# Building an antibody against a greasy patch ringed by charge

The difficulty at this site is its mixture. Exposed isoleucine and alanine want nonpolar cover, but lysines, glutamates, an arginine and polar backbone lie close by, so a side chain that suits one spot can be wrong a few ångströms away. The target is a CarboxypepD_reg-like domain-containing protein from Bacteroidota, and the binder is an antibody Fv. All structures and outcomes here are computed predictions; nothing was measured at the bench.

Target sequence: MWEISMDIIDLSKKSISGKIFNSKTKEPLINAKLTLSVEQNGSTKKIALISNENGIYQAELNGKLKKIEVEYIAYRNLKIDVEKL

Starting binder: VH: EVQLQQSGPELVKPGASVKISCKTSGYTLPVPYSYWVKQSLGKSLEWIGGNHTNTGTATYKQFFKGKATLTVDKSSSTAYMELRSLTSEDSAVYYCARYAFSPGSNMFFWGQGTSVTVSS VL: DIVMTQSQKFMSTSVGDRVSVTCKSSQNVDTNVAWYQQKPGQSPKALIYSASTRFSGVPDHFTGSGSGTDFTLTISNVQSADLAEYFCQQTSDAVFTFGGGTKLEIK

Computed backbone of the complex, before any changes:
Amino acid sequence: MWEISMDIIDLSKKSISGKIFNSKTKEPLINAKLTLSVEQNGSTKKIALISNENGIYQAELNGKLKKIEVEYIAYRNLKIDVEKL
Amino acid sequence: EVQLQQSGPELVKPGASVKISCKTSGYTLPVPYSYWVKQSLGKSLEWIGGNHTNTGTATYKQFFKGKATLTVDKSSSTAYMELRSLTSEDSAVYYCARYAFSPGSNMFFWGQGTSVTVSS
Amino acid sequence: DIVMTQSQKFMSTSVGDRVSVTCKSSQNVDTNVAWYQQKPGQSPKALIYSASTRFSGVPDHFTGSGSGTDFTLTISNVQSADLAEYFCQQTSDAVFTFGGGTKLEIK
């Protein structure tokens, strides 16, 4: 079973960035899909983005980041509850 | 319209090997995932295995380990499946498929299928 | 490996009806389920991914639902062109698996 690892390099009120990689090999995961759940004014909105050719992701946030889901084809999904960090 | 082009039909004898190609010509993402499916006449779809084109790392359904070998030529965007030690049970149509994530709608394409007939 | 079971091999319906094709997984697959349509003599066509999201260009009378282990493809206002076999597939693990298929016939 291959597993996804995620580094959060920068997290601020306005942005998040970091890397997606294979837990064992440390290879960057290219074309991983991240779905960010962001709370705005009492409702939750989702932002989708794709990791680049170096496994790097970056997104602007328009609210409080609550949850991160990461998908990579043929890997177990990674789910992160940001409030539990 | 984007379509995967597979190599033509194969008529072979038991014990032989075949190598089926699957070329992709429409690129919307740099690193697609390719996989292969077997369908015997009148039967369900069987997943054989798949690999990521950037690394060539392959995963196989257990039944097909030792039967199928999946490779990728990244420079030509061509995926290959070699089937070895063929028996009449390997007679089927074989499909390649390509899957890629997108921020909007994910993308999925099938090849036209390659008929393999093992005569005994 | 995760087994995908479509308990109904055949279903009969009439034009204009609403039909539901079911699929059960042997393990929790979250929403990592896709649905395919295959008409006779053709390659499969992708309909649904992530259990409920239609691929681009798929008519909206195809609706996917479910999570965990129980999944349904619903075809509203069935048309003659919907005569086909329908397959579910899980993509939750390194080894994908298909359901056995459900053939939809028009009375």

Numbering runs sequentially along each chain and is not an antibody scheme. On the target, I73 and A74 form a nonpolar loop surface near Y72 and Y75, with K33 and E71 on neighboring strands. In the starting model, VH Y33 and VL F96 covered I73 and A74, VH F101 lay across several residues from N31 to I73, and VL D30 formed a salt bridge with K79.

## 1. VH L29H + T59W + F101E

L29 (CDR-H1) had no steady target contact, and T59 (CDR-H2) only grazed target W2. F101 (CDR-H3) did much more: it packed against N31, K33, E71, Y72 and I73, and its backbone hydrogen-bonded to N31.

Predicted affinity was about the same, so the parent sequence stayed as it was. The modelled pose shifted. W59 now packed on W2, but E101 kept only N31, and H29 touched nothing steadily. VH H52 and S102 lost contacts, while VH F108 gained I73 and VL D30 and N32 gained N77. These gains may have offset the loss of the phenylalanine's broad nonpolar contact.

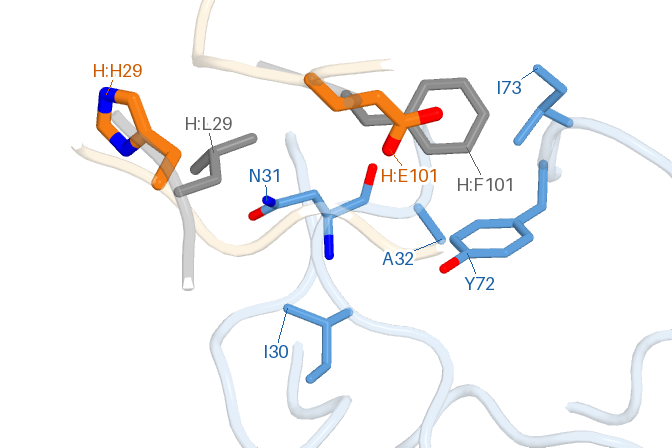
VH F101E and L29H near target N31, Y72 and I73, with the old binder laid onto the new pose; old side chains are gray, new ones orange and target residues blue. Each close-up shows one of several predicted models, with close polar atoms joined by dashes; the description keeps to bonds found in a majority of the models.

## 2. VH S102R

S102 sits in CDR-H3, where its backbone hydrogen-bonded to target K33. This substitution was made alone.

Predicted affinity was far lower, and the parent sequence was kept. The model found no settled placement for the mutant, so its new contacts can't be read. A likely reason is that a large, positive arginine is a poor neighbor for the positive K33.

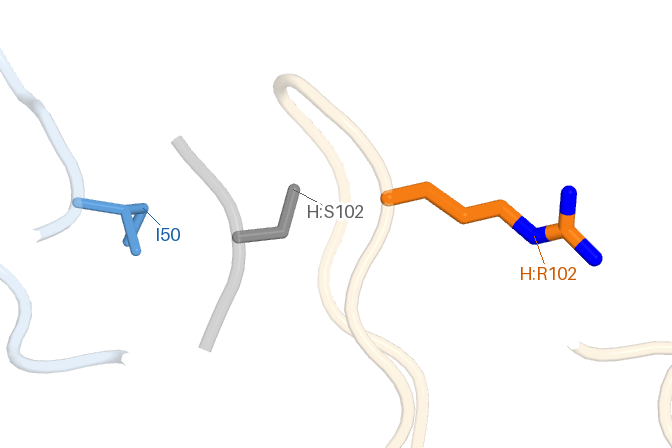
VH S102R near target I50, with the mutant laid onto the earlier design's pose.

## 3. VH Y33S + F101K + N106V

All three residues were in contact with the target. Y33 (CDR-H1) packed on I73 and A74, F101 had the broad contacts described above, and N106 (CDR-H3) hydrogen-bonded to K33.

The mutant fell far below the parent sequence in predicted affinity, and nothing was carried forward. Again no reliable pose emerged. The set removed two aromatic rings and a polar group, which probably hurt together, but the three effects can't be separated.

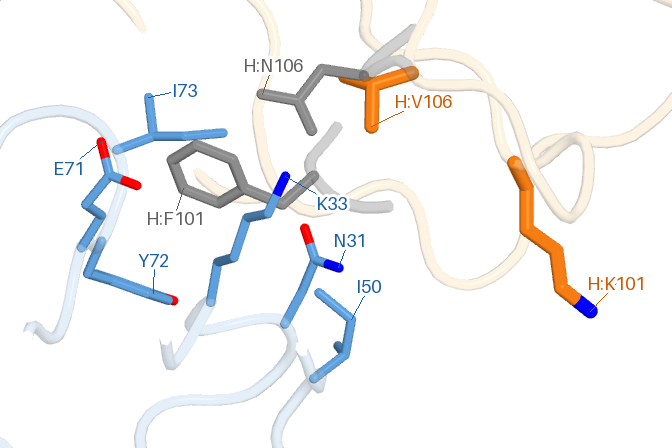
VH F101K and N106V near target K33, E71 and I73, with the mutant laid onto the earlier design's pose.

## 4. VL N32Q

N32, in CDR-L1, made only glancing contact with target E71 and N77. Glutamine keeps the amide and lengthens the side chain by one carbon.

Predicted affinity was higher, and Q32 joined the parent sequence. The Q32 side chain hydrogen-bonded to the backbone of Y75 and N77, formed a further hydrogen bond to N77, and packed on that residue. Elsewhere, the backbone of VH G104 gained a hydrogen bond to K33. Since this was the only substitution, the gain belongs to it; the extra reach is the likely cause.

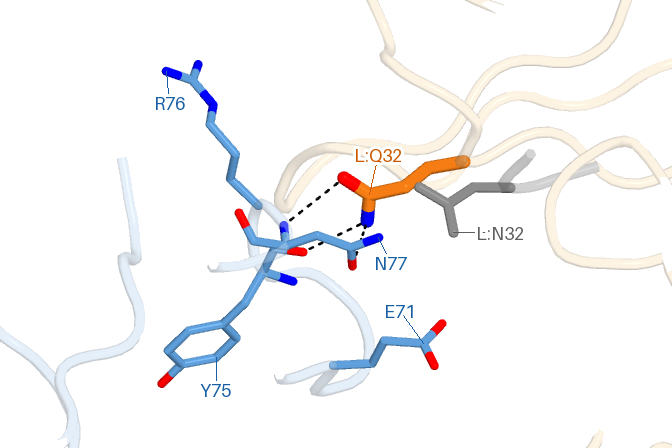
VL N32Q near target E71, Y75, R76 and N77.

## 5. VH N54H + T55S + T57R, VL S92A

Three of these positions are in CDR-H2. N54 brushed target I30 and Y72, T55 brushed E27, and T57 had no steady contact. In CDR-L3, S92 lightly touched Y75 and R76.

This mutant had higher predicted affinity, and all four substitutions were carried forward. H54 packed on I30, R57 formed a salt bridge with E27, and A92 packed on R76. S55 changed little, while VH P32 gained packing on N31. The opposite charges of R57 and E27 plausibly helped, though the set doesn't show how much each change contributed.

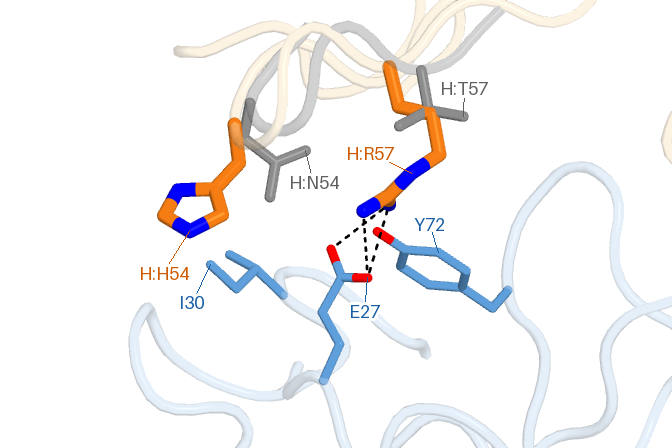
VH N54H and T57R near target E27, I30 and Y72.

## 6. VH P32T + N106Q, VL F96E

P32 (CDR-H1) packed on target N31, N106 hydrogen-bonded to K33, and VL F96 (CDR-L3) packed on I73 and A74.

Predicted affinity dropped by a large margin, so the parent sequence didn't change. T32 lost steady contact, Q106 merely grazed E71, and E96 kept A74 but not I73. The VH backbone bonds from S102 and G104 to K33 also vanished, as did P103's packing on I50. VH Y33 gained A74 and R57 gained W2. A charged glutamate probably suits the nonpolar I73 and A74 surface poorly, but the other two changes may share the blame.

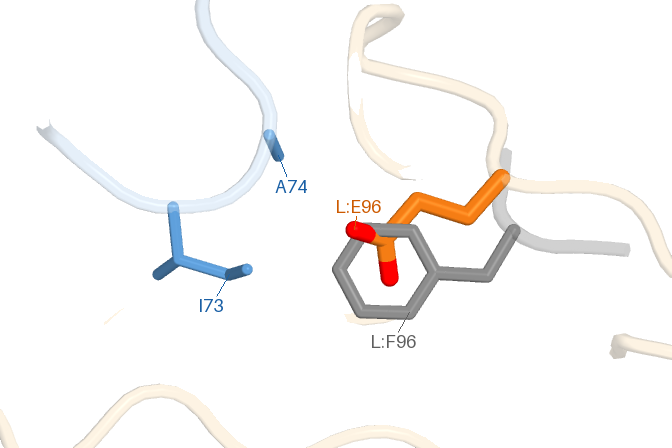
VL F96E near target I73 and A74.

## 7. VH H52E + S102T

H52 (CDR-H2) packed on target Y72, and its side chain hydrogen-bonded to the backbone of I73. S102 still offered its backbone to K33.

Predicted affinity was lower, and neither substitution was kept. T102 preserved the backbone hydrogen bond. E52 gained a hydrogen bond to Y75 but sat close to E27, another negative charge. That repulsion may explain the drop in this pose.

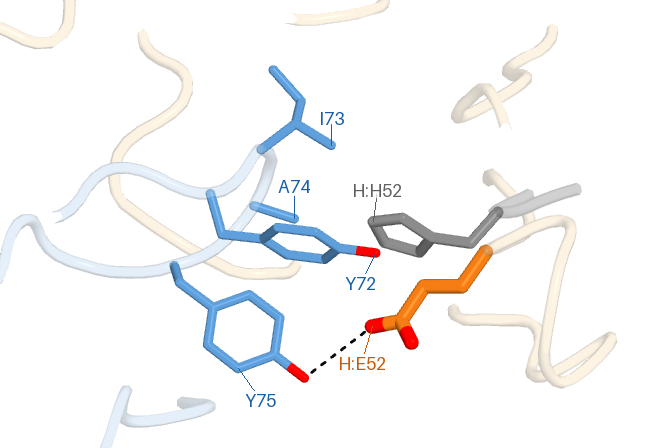
VH H52E near target Y72, I73, A74 and Y75.

## 8. VH P32V + F101Y + S102T

P32 packed on target N31. F101 packed on N31, K33, E71, Y72 and I73, and S102 held K33 through its backbone.

Here predicted affinity was higher, and all three substitutions entered the parent sequence. V32 reached both N31 and Y72. Y101 packed on A32, K33, E71 and Y72, and its side chain hydrogen-bonded to the backbone of I73. T102 kept its backbone bond. Nearby, VH Y33 gained A74, H52 gained Y75, and H54 hydrogen-bonded to N31. Tyrosine keeps the aromatic ring and adds a polar hydroxyl, a plausible advantage on this mixed surface, although the trio was tested together.

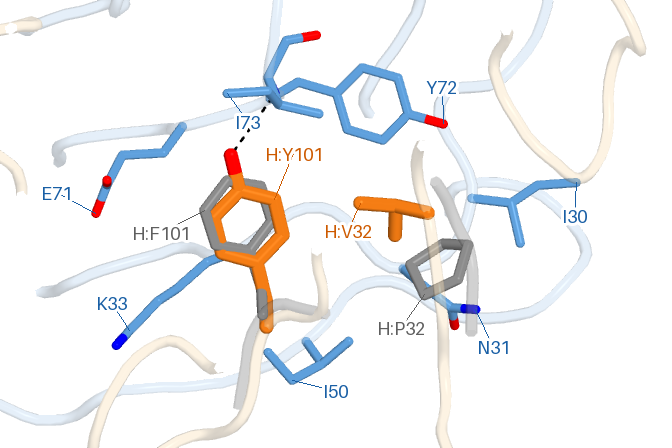
VH F101Y and P32V near target N31, K33, E71, Y72 and I73.

## 9. VH N106A, VL S50G + F96Y

N106 hydrogen-bonded to target K33, VL S50 (CDR-L2) brushed E71, and VL F96 packed on I73 and A74.

The result was a far lower predicted affinity, leaving the parent sequence intact. No dependable pose was produced for the mutant. Alanine can't replace the asparagine's side-chain hydrogen bond, which may matter, but the contacts can't show which substitution did the damage.

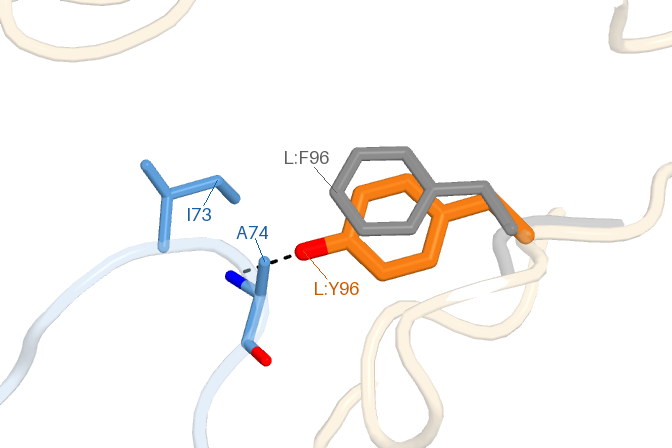
VL F96Y near target I73 and A74.

## 10. VH S105E

S105, in CDR-H3, only skimmed target K33. This substitution, too, was made alone.

Predicted affinity was essentially unchanged, and S105 remained. E105 also just skimmed K33. Opposite charge alone seems to have gained little without a firmer contact.

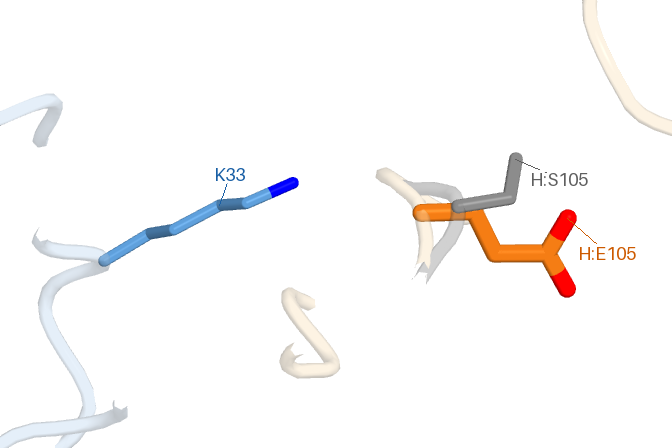
VH S105E near target K33.

## 11. VH V32P + T53I

V32 packed on target N31 and Y72. T53 (CDR-H2) had no steady contact.

This mutant's predicted affinity was lower, so V32 and T53 stayed. P32 held on to Y72 but lost N31, while I53 still touched nothing steadily. The lost packing fits the decline, though an indirect effect of I53 can't be excluded.

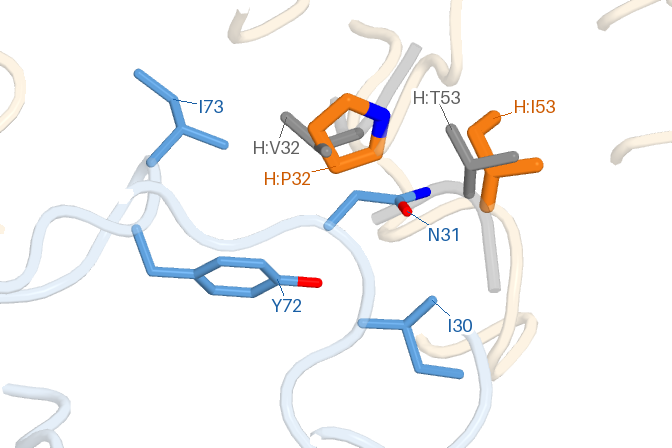
VH V32P and T53I near target I30, N31, Y72 and I73.

## 12. VH V32S + Y33I + R57K

V32 packed on target N31 and Y72, Y33 on I73 and A74. R57 packed on W2 and formed the salt bridge with E27.

Predicted affinity was lower, and the parent sequence was retained. S32 had only light contacts, I33 kept I73 but lost A74, and K57 had no steady contact despite its positive charge. H52 lost its bond to the I73 backbone and its packing on Y75, and H54 lost N31. Two new backbone hydrogen bonds, from VH V31 to N31 and from VL T91 to A74, didn't make up the difference. Less nonpolar and aromatic surface is a reasonable partial explanation.

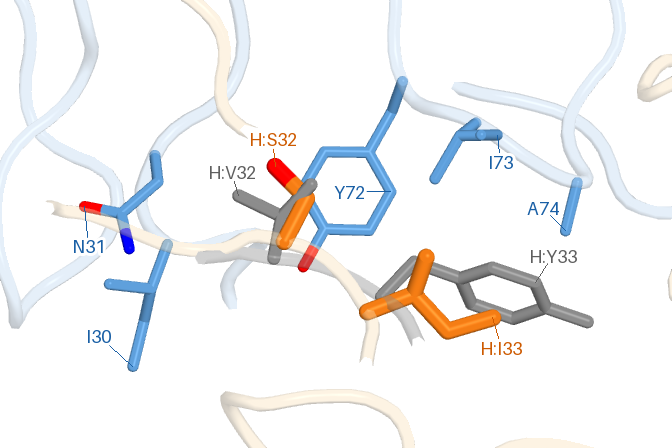
VH V32S and Y33I near target N31, Y72, I73 and A74.

## 13. VH R57E + P103V

R57 had the W2 and E27 contacts just described. P103 (CDR-H3) packed on target A48 and I50.

Predicted affinity barely moved, and neither change was adopted. E57 lost both contacts, as expected for a negative side chain facing E27, and V103 kept only A48. VL T91 gained a backbone hydrogen bond with A74 but lost packing on I73. The contacts don't fully explain why the result held level.

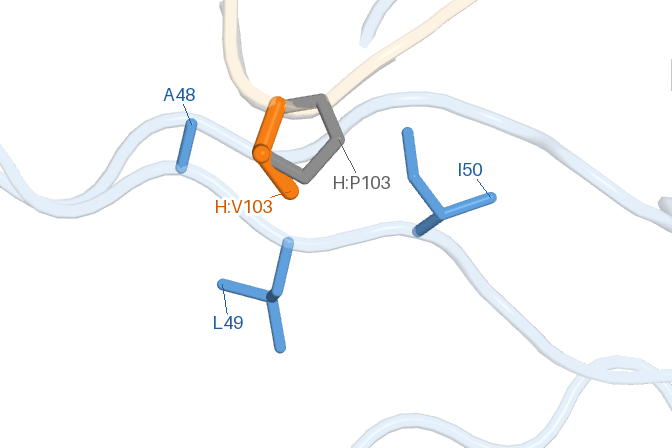
VH P103V near target A48, L49 and I50.

## 14. VH P30N + G104D, VL A92G

P30 (CDR-H1) skimmed target N31, the backbone of G104 hydrogen-bonded to K33, and VL A92 packed on R76.

The mutant matched the parent sequence in predicted affinity, and none of the three was carried forward. N30 packed on N31, but D104 was left with a faint contact to K33. G92 swapped packing for a backbone hydrogen bond to R76. Gains and losses may have balanced.

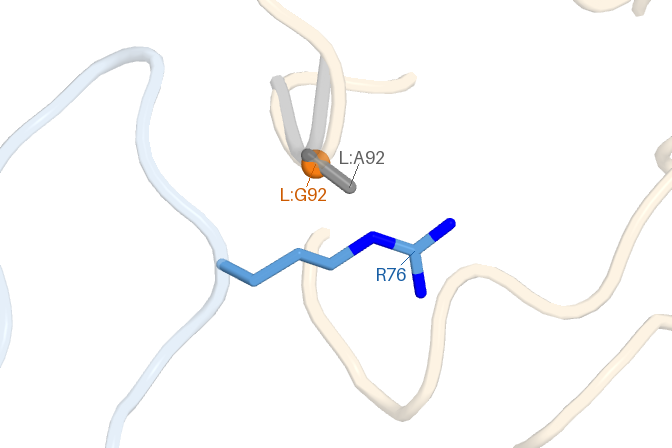
VL A92G near target R76.

## 15. VH P30N + H52E

P30 still skimmed target N31. H52 packed on Y72 and Y75, with its side chain hydrogen-bonded to the backbone of I73.

Predicted affinity was higher, and both substitutions joined the parent sequence. N30 packed on N31, while E52 packed on and hydrogen-bonded to Y75. VL A94 lost its packing on W2. Unlike the earlier H52E mutant, this model showed no close approach of E52 to E27, so the glutamate may have gained its polar contact without the repulsion. The share due to N30 is unresolved.

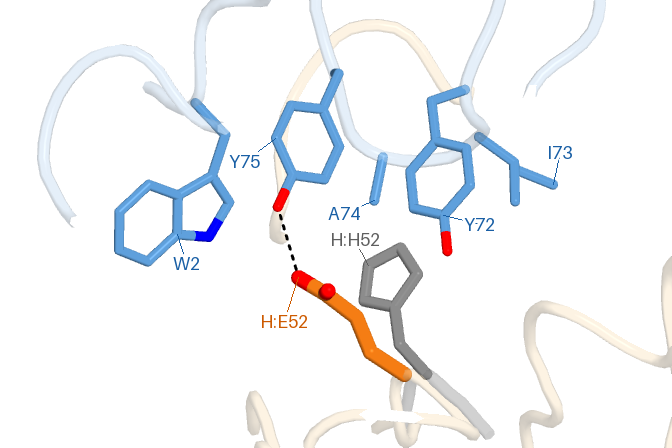
VH H52E near target W2, Y72, I73, A74 and Y75.

## 16. VH V32L + Y101R, VL N28H + A92S

V32 packed on target N31 and Y72. Y101 packed on K33, E71 and Y72, and its side chain bonded to the backbone of I73. In VL, the backbone of N28 (CDR-L1) hydrogen-bonded to R76, and A92 packed on R76.

Predicted affinity was far lower, and all four were dropped. L32 kept both contacts, but R101 packed only on K33 and I50, H28 lost steady contact, and S92 made only light ones. VH N106 lost its bond to K33, and E52 now lay near E27. Placing a positive arginine against the positive K33 is a likely contributor, not a proven sole cause.

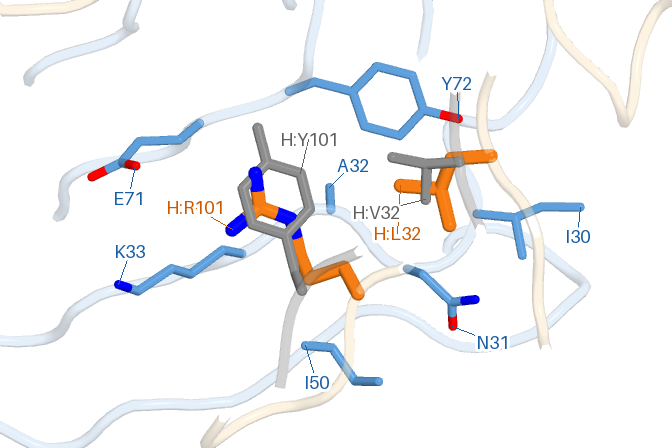
VH Y101R and V32L near target N31, K33, I50, E71 and Y72.

## The resulting design

The best design overall was the P30N + H52E mutant, with everything carried forward before it. Its predicted affinity was far higher than that of the starting binder.

Final binder: VH: EVQLQQSGPELVKPGASVKISCKTSGYTLNVVYSYWVKQSLGKSLEWIGGNETHSGRATYKQFFKGKATLTVDKSSSTAYMELRSLTSEDSAVYYCARYAYTPGSNMFFWGQGTSVTVSS VL: DIVMTQSQKFMSTSVGDRVSVTCKSSQNVDTQVAWYQQKPGQSPKALIYSASTRFSGVPDHFTGSGSGTDFTLTISNVQSADLAEYFCQQTADAVFTFGGGTKLEIK

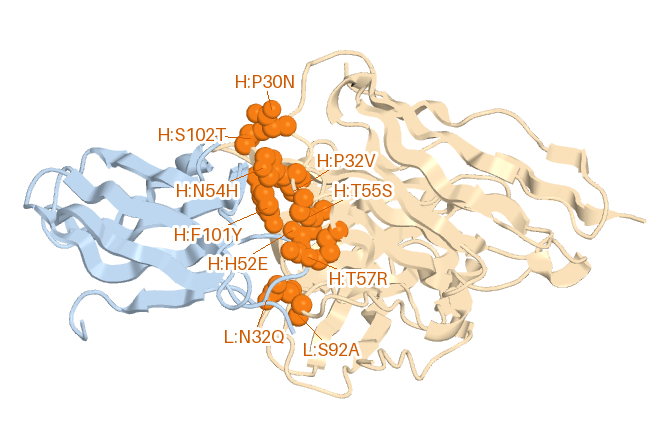
The whole final complex, with the target in pale blue, the binder in pale orange and the side chains that differ from the start as orange spheres.

## What this target wants from a binder

The predictions favor aromatic cover over I73 and A74, supplied by VH Y33 and VL F96. Every mutant that changed either residue did worse, though always alongside other substitutions. At VH 101, they favor an aromatic residue that spans K33, E71 and Y72, with tyrosine also reaching the I73 backbone. Lysine and arginine there came with large losses, while glutamate came out level in a shifted pose.

Near K33, a small, neutral residue at VH 102 is the safer choice: arginine alone was very damaging, while threonine kept the backbone bond. Asparagine at VH 106 is worth keeping, since all three mutants that replaced it fell sharply, each with other changes present. At VH 32, valine is favored for packing on N31 and Y72.

VL Q32 has the clearest support, as a longer amide that reaches Y75 and N77. VH E52 can use Y75, but its value appears to depend on staying clear of E27. Arginine at VH 57 pairs sensibly with E27, yet the level result with glutamate suggests it isn't indispensable. Above all, avoid placing positive charge against K33 or polar groups against the I73 and A74 surface.